# Mutating a minibinder against NusB

The target was the transcription antitermination protein NusB from Chloroflexota.

Target sequence: MGVTQKPEIFTNMLRRNRSKGRSLALQTLFEIDLTKHHMDDVLGHLMVESDLDENHLKFAREIVFGVLDKKKQIDSLIAECATEREVGDLSSLDKSVLRMGILELLDFSDTPPKVVVNEAVELAKIYGSDNSYKFVNGVLGSVLQKLKIKE

Starting binder sequence: EEYEEVIEDKLEEFVEELADGSAKILKRQVQLAILLARIKARSKRSPEGRETLAELSELAEIVASVETEDGEVPRENKQEFYGYFSRALERLR

Folding the sequences together gives this model.
Amino acid sequence: MGVTQKPEIFTNMLRRNRSKGRSLALQTLFEIDLTKHHMDDVLGHLMVESDLDENHLKFAREIVFGVLDKKKQIDSLIAECATEREVGDLSSLDKSVLRMGILELLDFSDTPPKVVVNEAVELAKIYGSDNSYKFVNGVLGSVLQKLKIKE
Amino acid sequence: EEYEEVIEDKLEEFVEELADGSAKILKRQVQLAILLARIKARSKRSPEGRETLAELSELAEIVASVETEDGEVPRENKQEFYGYFSRALERLR
């Protein structure tokens, strides 16, 4: 028996795990933006209230910390790519989705850029306004071009 | 805190929409309202807040299973959701 090929099952498990982690990260960033509470307190509350495990928490924590650590760079990219709207005029939900998506494009090279954009668009469809998903898609597409990231 | 008043105002507006029989309510509006209500409930740090969080968890499961056409919540679910959010607002005042 030679080299064992990895089954699609492993890839699907990793994808589902990251989607739940992204939802946790979004809710955390949203609450931080509204309340200004510390990320550890917010993550702690959300973990207690959810049926999520430590792998979801680990991924979400990396995203949330990364966004907060690079907030100025991320918000500058949003401002550059959403040229007809001021960042301060964006809803907290739209800002949080964009910040998370951009952080993933910057720091998570093992996630295909198309997956990052699609996941962000899906979150905007779940929580956002009528036009949120189109707006998110457009801004992240522009960020990809500005960062010269190949799809 | 300032965010608590903002959240309360948004939830009151949403509850008024739910009570309006002719208003179109989208599933994503309910999802966002649940997030806001949970934040408010946590801020109370009280038995009322904990009770509200428990009810909102039950609501979140119901909402996740709701089938929609074009994202619109069925009329029978609007009445059920109105009950959850009205009780939440009452408890959290």
């Amino acid at each position: 028996m030679g080299v064992t090929q990895k089954p699609e099952i492993f890839t699907n498990m990793l994808r589902r795990n990251r989607s739940k982690g992204r939802s946790l990260a979004l809710q955390t960033l949203f609450e931080i933006d509204l309340t200004k509470h510390h990320m550890d307190d917010v993550l702690g509350h959300l973990m207690v209230e959810s049926d999520l495990d430590e792998n979801h928490l680990k991924f979400a924590r990396e995203i949330v910390f990364g966004v907060l650590d690079k907030k100025k760079q991320i918000d500058s990219l949003i401002a550059e790519c959403a040229t007809e709207r001021e960042v301060g005029d964006l809803s907290s939900l739209d800002k949080s989705v964009l910040r998370m998506g951009i952080l993933e494009l910057l720091d998570f090279s093992d996630t295909p850029p198309k997956v990052v954009v699609n996941e962000a668009v899906e979150l905007a469809k779940i929580y956002g306004s009528d036009n949120s998903y189109k707006f998110v898609n457009g801004v992240l597409g522009s960020v990809l071009q500005k960062l010269k990231i190949k799809e | 805190e300032e965010y608590e008043e903002v959240i309360e105002d948004k939830l009151e507006e949403f509850v008024e929409e739910l009570a309006d029989g002719s208003a179109k309510i989208l599933k994503r509006q309910v999802q966002l309202a649940i997030l806001l209500a949970r934040i408010k409930a946590r801020s109370k740090r009280s038995p009322e807040g904990r009770e509200t969080l428990a009810e909102l968890s039950e609501l979140a499961e119901i909402v996740a299973s709701v089938e929609t056409e074009d994202g619109e919540v069925p009329r029978e679910n609007k009445q059920e959701f109105y009950g959850y959010f009205s009780r939440a607002l009452e408890r959290l005042r």

All structures and binding effects described here were computed rather than measured, and would need confirming by experiment.

## Helix 1 and the binder's loops

The first variant carried Y3H, in helix 1, where the tyrosine had rested against target T35 and H37. The thing to know about Y3H is that it greatly weakened the predicted interaction. H3 touched target L34 instead, as did binder I7, while binder R28 lost contact with target Y127. The smaller ring apparently could not fill the tyrosine's place.

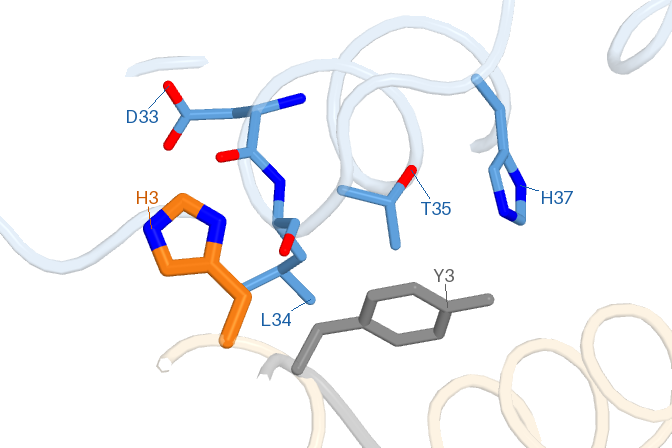
Y3H near target L34, T35 and H37, with the old side chain in gray, the new one in orange and target residues in blue. Each close-up shows one of several predicted models, with close polar atoms joined by dashes; the text counts only contacts that most of the models share.

E1D/L26K changed two loop residues: E1 had no steady target contact, and L26 only grazed target D130. The effect on predicted binding was positive, and both mutations were carried forward. D1 still made no steady contact, and K26 still only brushed D130. A lysine near that carboxylate may have been electrostatically favorable, but the contacts did not explain the gain, and neither mutation was tested alone.

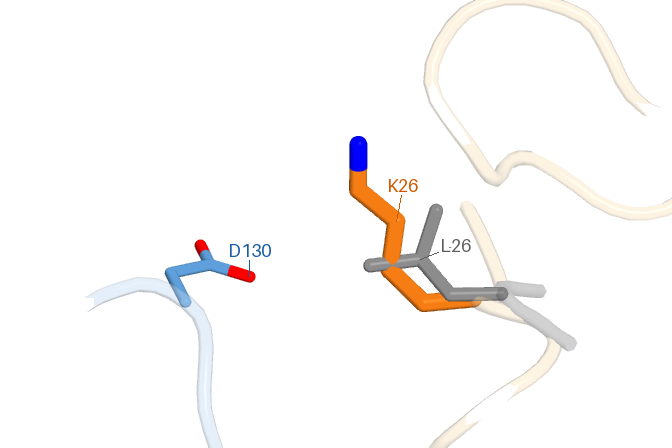
L26K beside target D130.

## Helix 2 and the neighboring Y3 contact

L35H replaced a helix 2 leucine that lay against target Q27, F30 and Y127. Predicted affinity for the target: much worsened. H35 kept Q27, reached target L46 and hydrogen-bonded to target E31, but left both aromatic rings. Binder Q31 and I39 also lost their contacts with Y127 and F30, respectively. A new hydrogen bond was probably poor compensation for this loss of nonpolar packing.

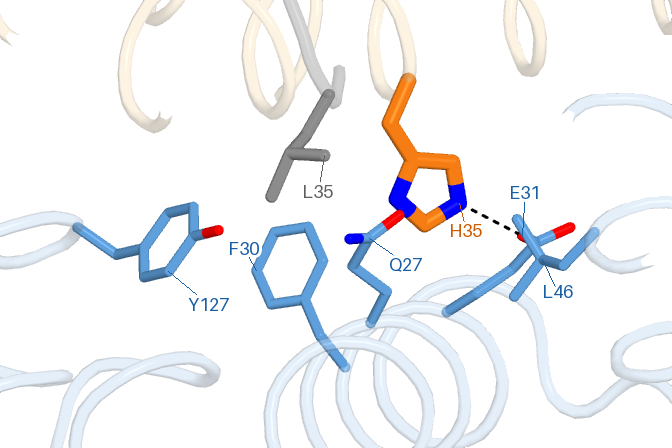
L35H among target Q27, F30, E31, L46 and Y127.

R38M removed a helix 2 arginine that formed a salt bridge with target E49. Placed in the best design so far, it seemed unfavorable to modelled binding. M38 found no steady partner, and binder Y3 lost a contact with target L34. Methionine is long but uncharged, so the missing salt bridge was the likely cost.

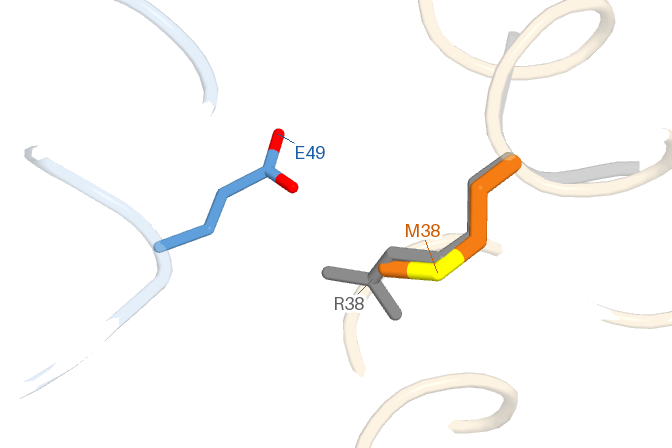
R38M beside target E49.

Y3S shortened the helix 1 tyrosine, which in the best design so far covered target L34, T35 and H37. By the model's reckoning, this variant was a weaker binder than that design. S3 only skimmed L34 and T35, again suggesting that this patch needed the tyrosine's reach. The contacts did not explain why serine cost less than histidine had.

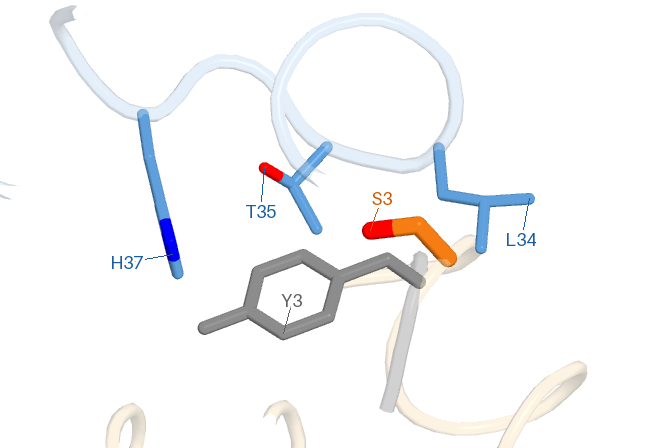
Y3S near target L34, T35 and H37.

Y3L/R38S changed both the tyrosine over target L34, T35 and H37 and the arginine paired with target E49. The main finding was that the pair sharply weakened the computed interaction. L3 held on to L34 and T35 but not H37, and S38 had no lasting target contact. Reduced coverage and a missing salt bridge may both have contributed, though their shares could not be separated.

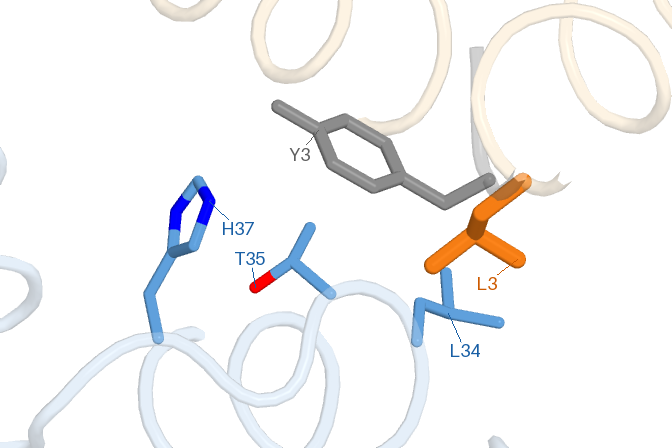
Y3L near target L34, T35 and H37.

## Helix 2 along the aromatic and acidic patches

L32K/L36I altered two helix 2 leucines that sat against target F30. The effect on modelled binding was strongly negative. I36 stayed on F30, whereas K32 left it and only glanced off target Y127. A charged side chain probably suited this aromatic surface poorly, although the β-branched isoleucine could also have strained the helix.

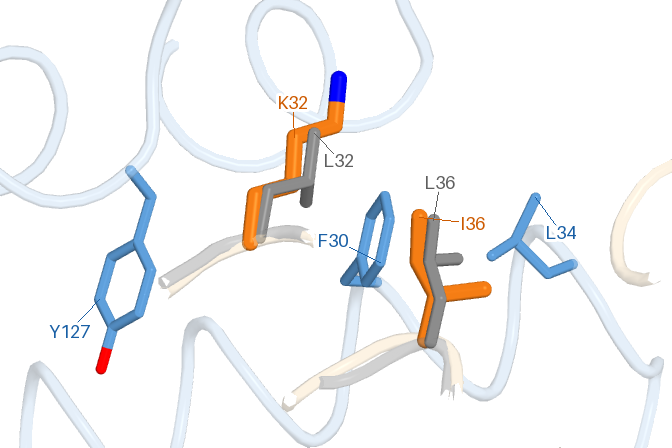
L32K/L36I with target F30, L34 and Y127.

L32E, on its own, put an acid in place of one of those leucines on target F30. Computed affinity for the target: worsened. E32 lay against target L93 instead, and binder I7 picked up target L34. These new contacts apparently did not make up for taking a hydrophobic side chain off the F30 ring.

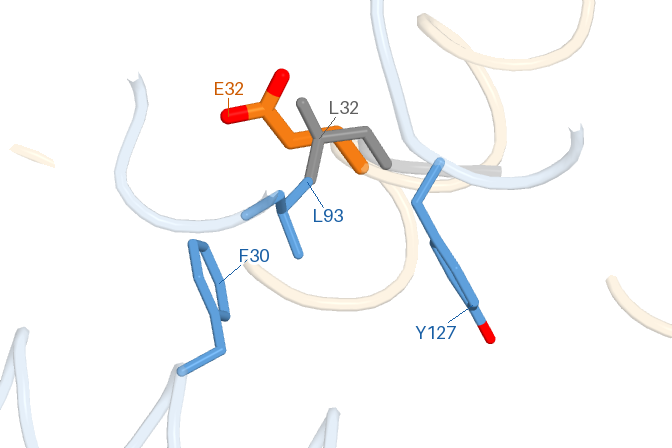
L32E with target F30, L93 and Y127.

R38Q/R42I replaced two helix 2 arginines. Both had formed salt bridges with target E49, and R42 also paired with target E31 and leaned on target H45. In the best design so far, the substitutions appeared highly unfavorable to predicted binding. The variant could not be placed reliably on the target, so no new contacts could be read. Removing both positive charges plausibly left the acidic patch without a partner.

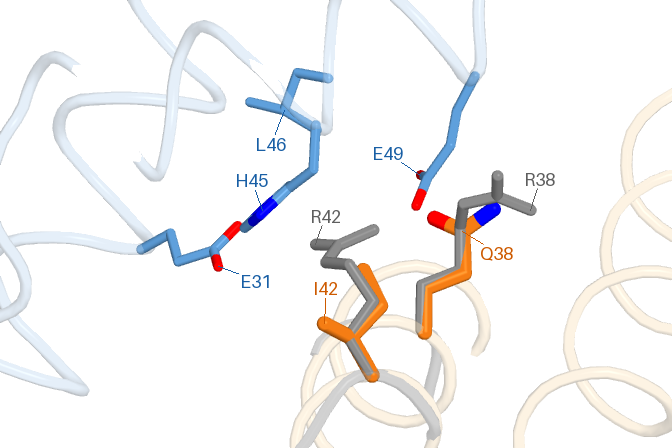
R38Q/R42I laid onto the earlier design's pose, with target E31, H45, L46 and E49.

L32A/I39V trimmed two helix 2 residues that touched target F30, with I39 also meeting target E31. The model rated this variant a far weaker binder than the best design so far. V39 kept both partners, but A32 left F30 and scarcely reached target Y127. Elsewhere, binder R42 gained target L46 and binder Y3 lost target H37. Thinner hydrophobic cover around F30 was a likely cause, though neither mutation was isolated.

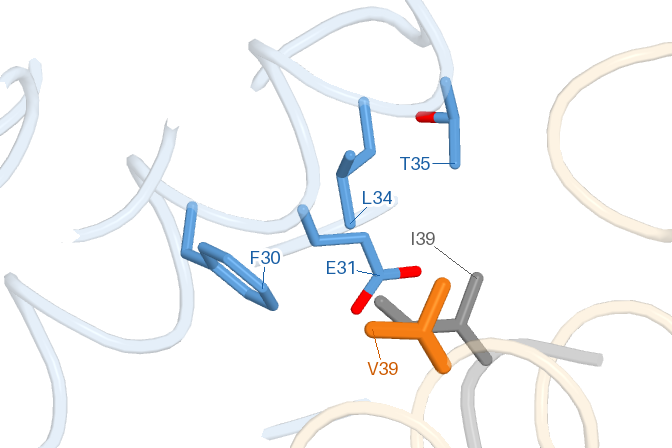
I39V near target F30, E31, L34 and T35.

## The target's D130 loop and the central helical face

R28E reversed a charge on helix 2. The arginine had lain along target Y127 through D130, hydrogen-bonding to the G128 backbone and forming a salt bridge with D130. The point to note is that R28E greatly weakened the predicted interaction. E28 made only faint contact with target I126 and Y127, while binder I7 gained target L34. Repulsion between the new carboxylate and D130 may have driven it from the loop.

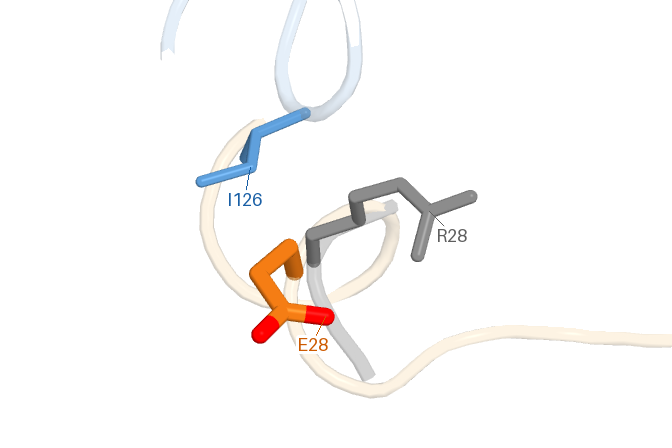
R28E near target I126, with the old binder laid onto the new pose.

L32I/L35R changed two leucines on target F30, of which L35 also contacted target Q27 and Y127. The computed effect on binding was heavily negative. No dependable bound arrangement emerged. A bulky, charged residue at binder position 35 may have disrupted the nonpolar packing, in keeping with L35H, but a contribution from L32I could not be excluded.

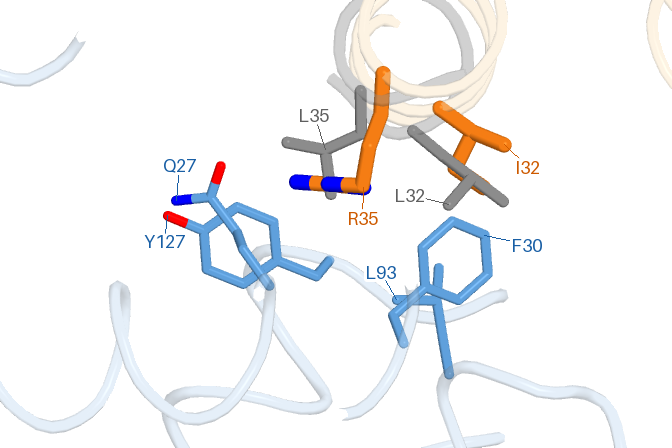
L32I/L35R with target Q27, F30, L93 and Y127.

I39L/R42H exchanged the isoleucine against target F30 and E31, along with the arginine bridging target E31 and E49. Expected affinity for the target: greatly reduced. The modelled complex was too uncertain for contacts to be assigned. Histidine is shorter than arginine and mostly neutral, so it probably could not sustain the salt bridges, and leucine's different branching may have added to the cost.

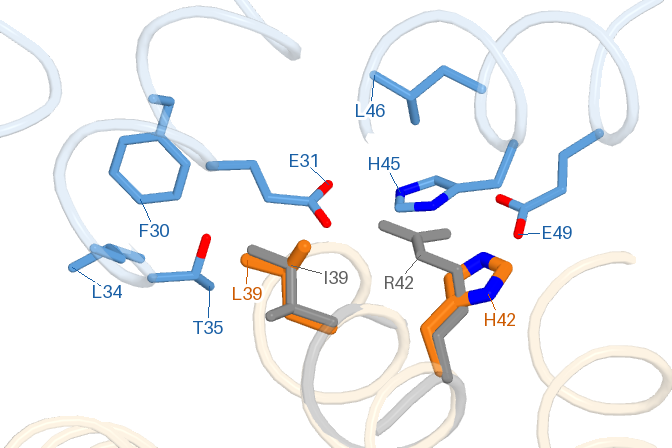
I39L/R42H laid onto the earlier design's pose, with target F30, E31, H45 and E49.

## Helix 3 and the two ends of the helix 2 contact

L53Y enlarged a helix 3 leucine that only lightly touched target E49. Introduced into the best design so far, it seemed very unfavorable to modelled binding. The prediction gave no trustworthy placement of the binder, and so marginal a contact did not explain so large a loss. The ring might have crowded the salt bridges around E49 or disturbed the binder's own packing.

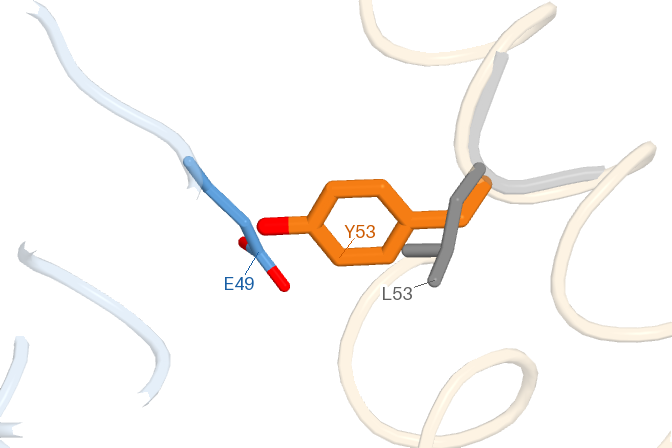
L53Y laid onto the earlier design's pose, beside target E49.

R28N/R42T replaced the arginine on the target's D130 loop and the arginine paired with target E31 and E49. By the model's estimate, this was a much weaker binder than the best design so far. Its position on the target remained unresolved. The result resembled those of earlier variants lacking binder R42, which pointed to the lost salt bridges, although the role of R28N was unknown.

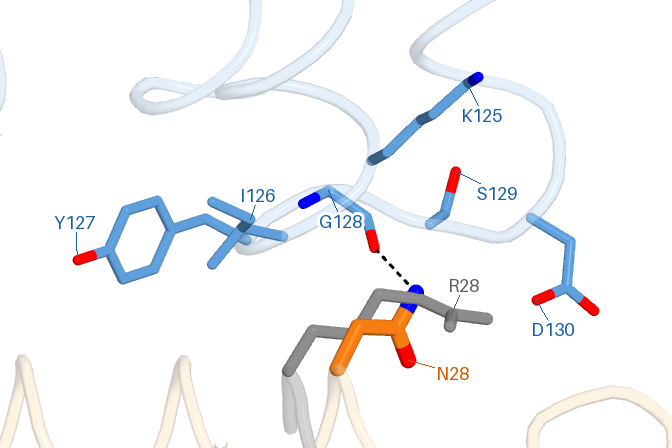
R28N beside target residues K125 through D130.

R28S put a small polar residue in place of the arginine that ran along target Y127 through D130, bonding to the G128 backbone and pairing with D130. The thing to know about R28S is that it strengthened the predicted interaction, and it was carried forward. S28 kept the Y127 contact and the hydrogen bond to G128. Binder K26 now settled against D130, while binder Y3 lost target L34.

The salt bridge from binder position 28 was therefore dispensable in this design. Serine may have supplied the backbone hydrogen bond with less flexibility to give up, while leaving room for K26 to approach the aspartate.

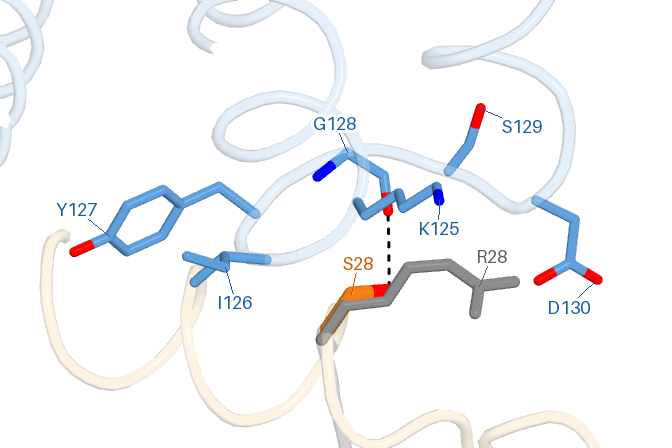
R28S beside target residues K125 through D130.

L35F/R42Y introduced two aromatic rings. L35 had contacted target Q27, F30 and Y127, while R42 bridged target E31 and E49 and now also hydrogen-bonded to target H45. The effect on predicted binding was strongly negative. F35 kept the leucine's partners, and Y42 hydrogen-bonded to E31 and touched target T35, but lost H45 and E49. The binder shifted, separating its K26 from target D130, its Q31 from target Y127, and its S28 from the bond with target G128. Added bulk and lost charge could each have played a part.

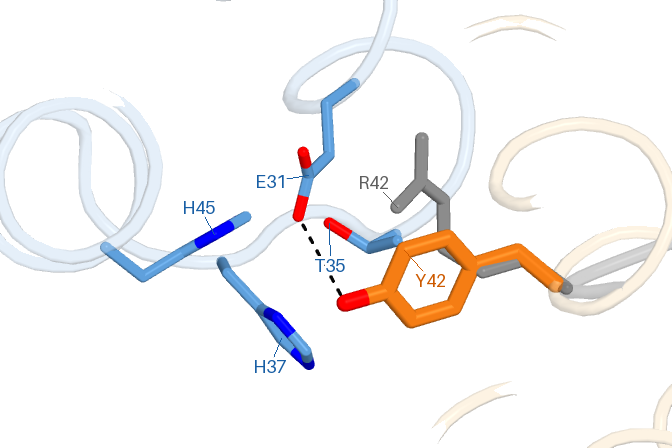
R42Y with target E31, T35, H37 and H45, the old binder laid onto the new pose.

L32V/R42V put valines in place of the leucine on target F30 and the arginine engaging target E31, H45 and E49. Predicted affinity for the target: far lower. V32 touched target Y127 rather than F30, V42 retained only H45, and binder K26 lost target D130. Valine was probably too short for either role and could form no salt bridge, though the two effects were not separated.

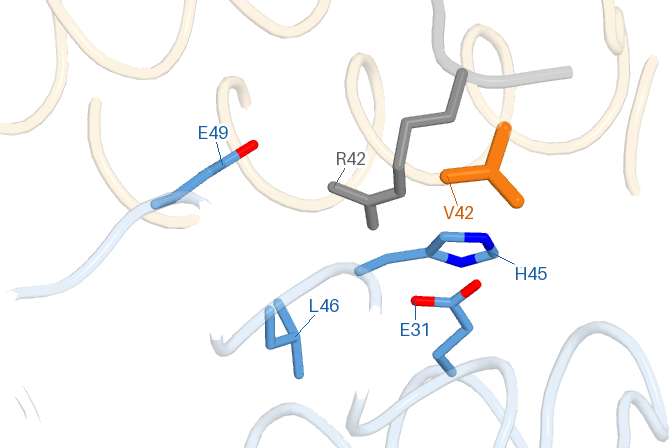
R42V near target E31, H45, L46 and E49.

## The interface as a whole

The best design overall was E1D/L26K/R28S. It was predicted to bind better than the starting design, and its interface was modelled with confidence.

Final binder sequence: DEYEEVIEDKLEEFVEELADGSAKIKKSQVQLAILLARIKARSKRSPEGRETLAELSELAEIVASVETEDGEVPRENKQEFYGYFSRALERLR

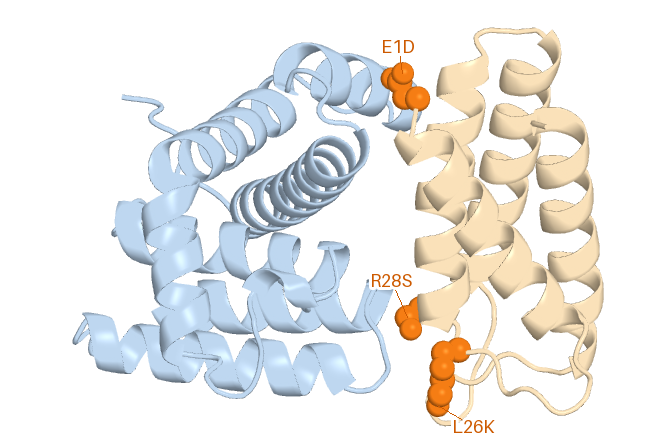
The whole final complex, with the target in pale blue, the binder in pale orange and the side chains that differ from the start as orange spheres.

The predictions favored a helix that laid medium-sized aliphatic side chains over target F30 and Y127. Binder L32, L35, L36 and I39 all met F30, while L35 and Q31 met Y127. Histidine at position 35 and glutamate at position 32 were each unfavorable alone. Smaller, larger or differently branched hydrophobic residues also fared poorly, but were tried only in double mutants.

Beside that patch, the predictions favored long, positive side chains, with binder R38 pairing with target E49 and binder R42 spanning target E31 and E49. Every variant lacking either arginine did worse, although R42 was never changed alone. At the margins, tyrosine was preferred at binder position 3, over target T35 and H37, and leucine was preferred to tyrosine at binder position 53.

At the target's D130 loop, the favored arrangement was a small hydrogen-bonding serine at binder position 28, reaching the target G128 backbone, with binder K26 next to D130. The changes to avoid, by these predictions, were an acid facing that loop, polar or charged residues on the aromatic patch, and loss of positive charge opposite target E31 and E49.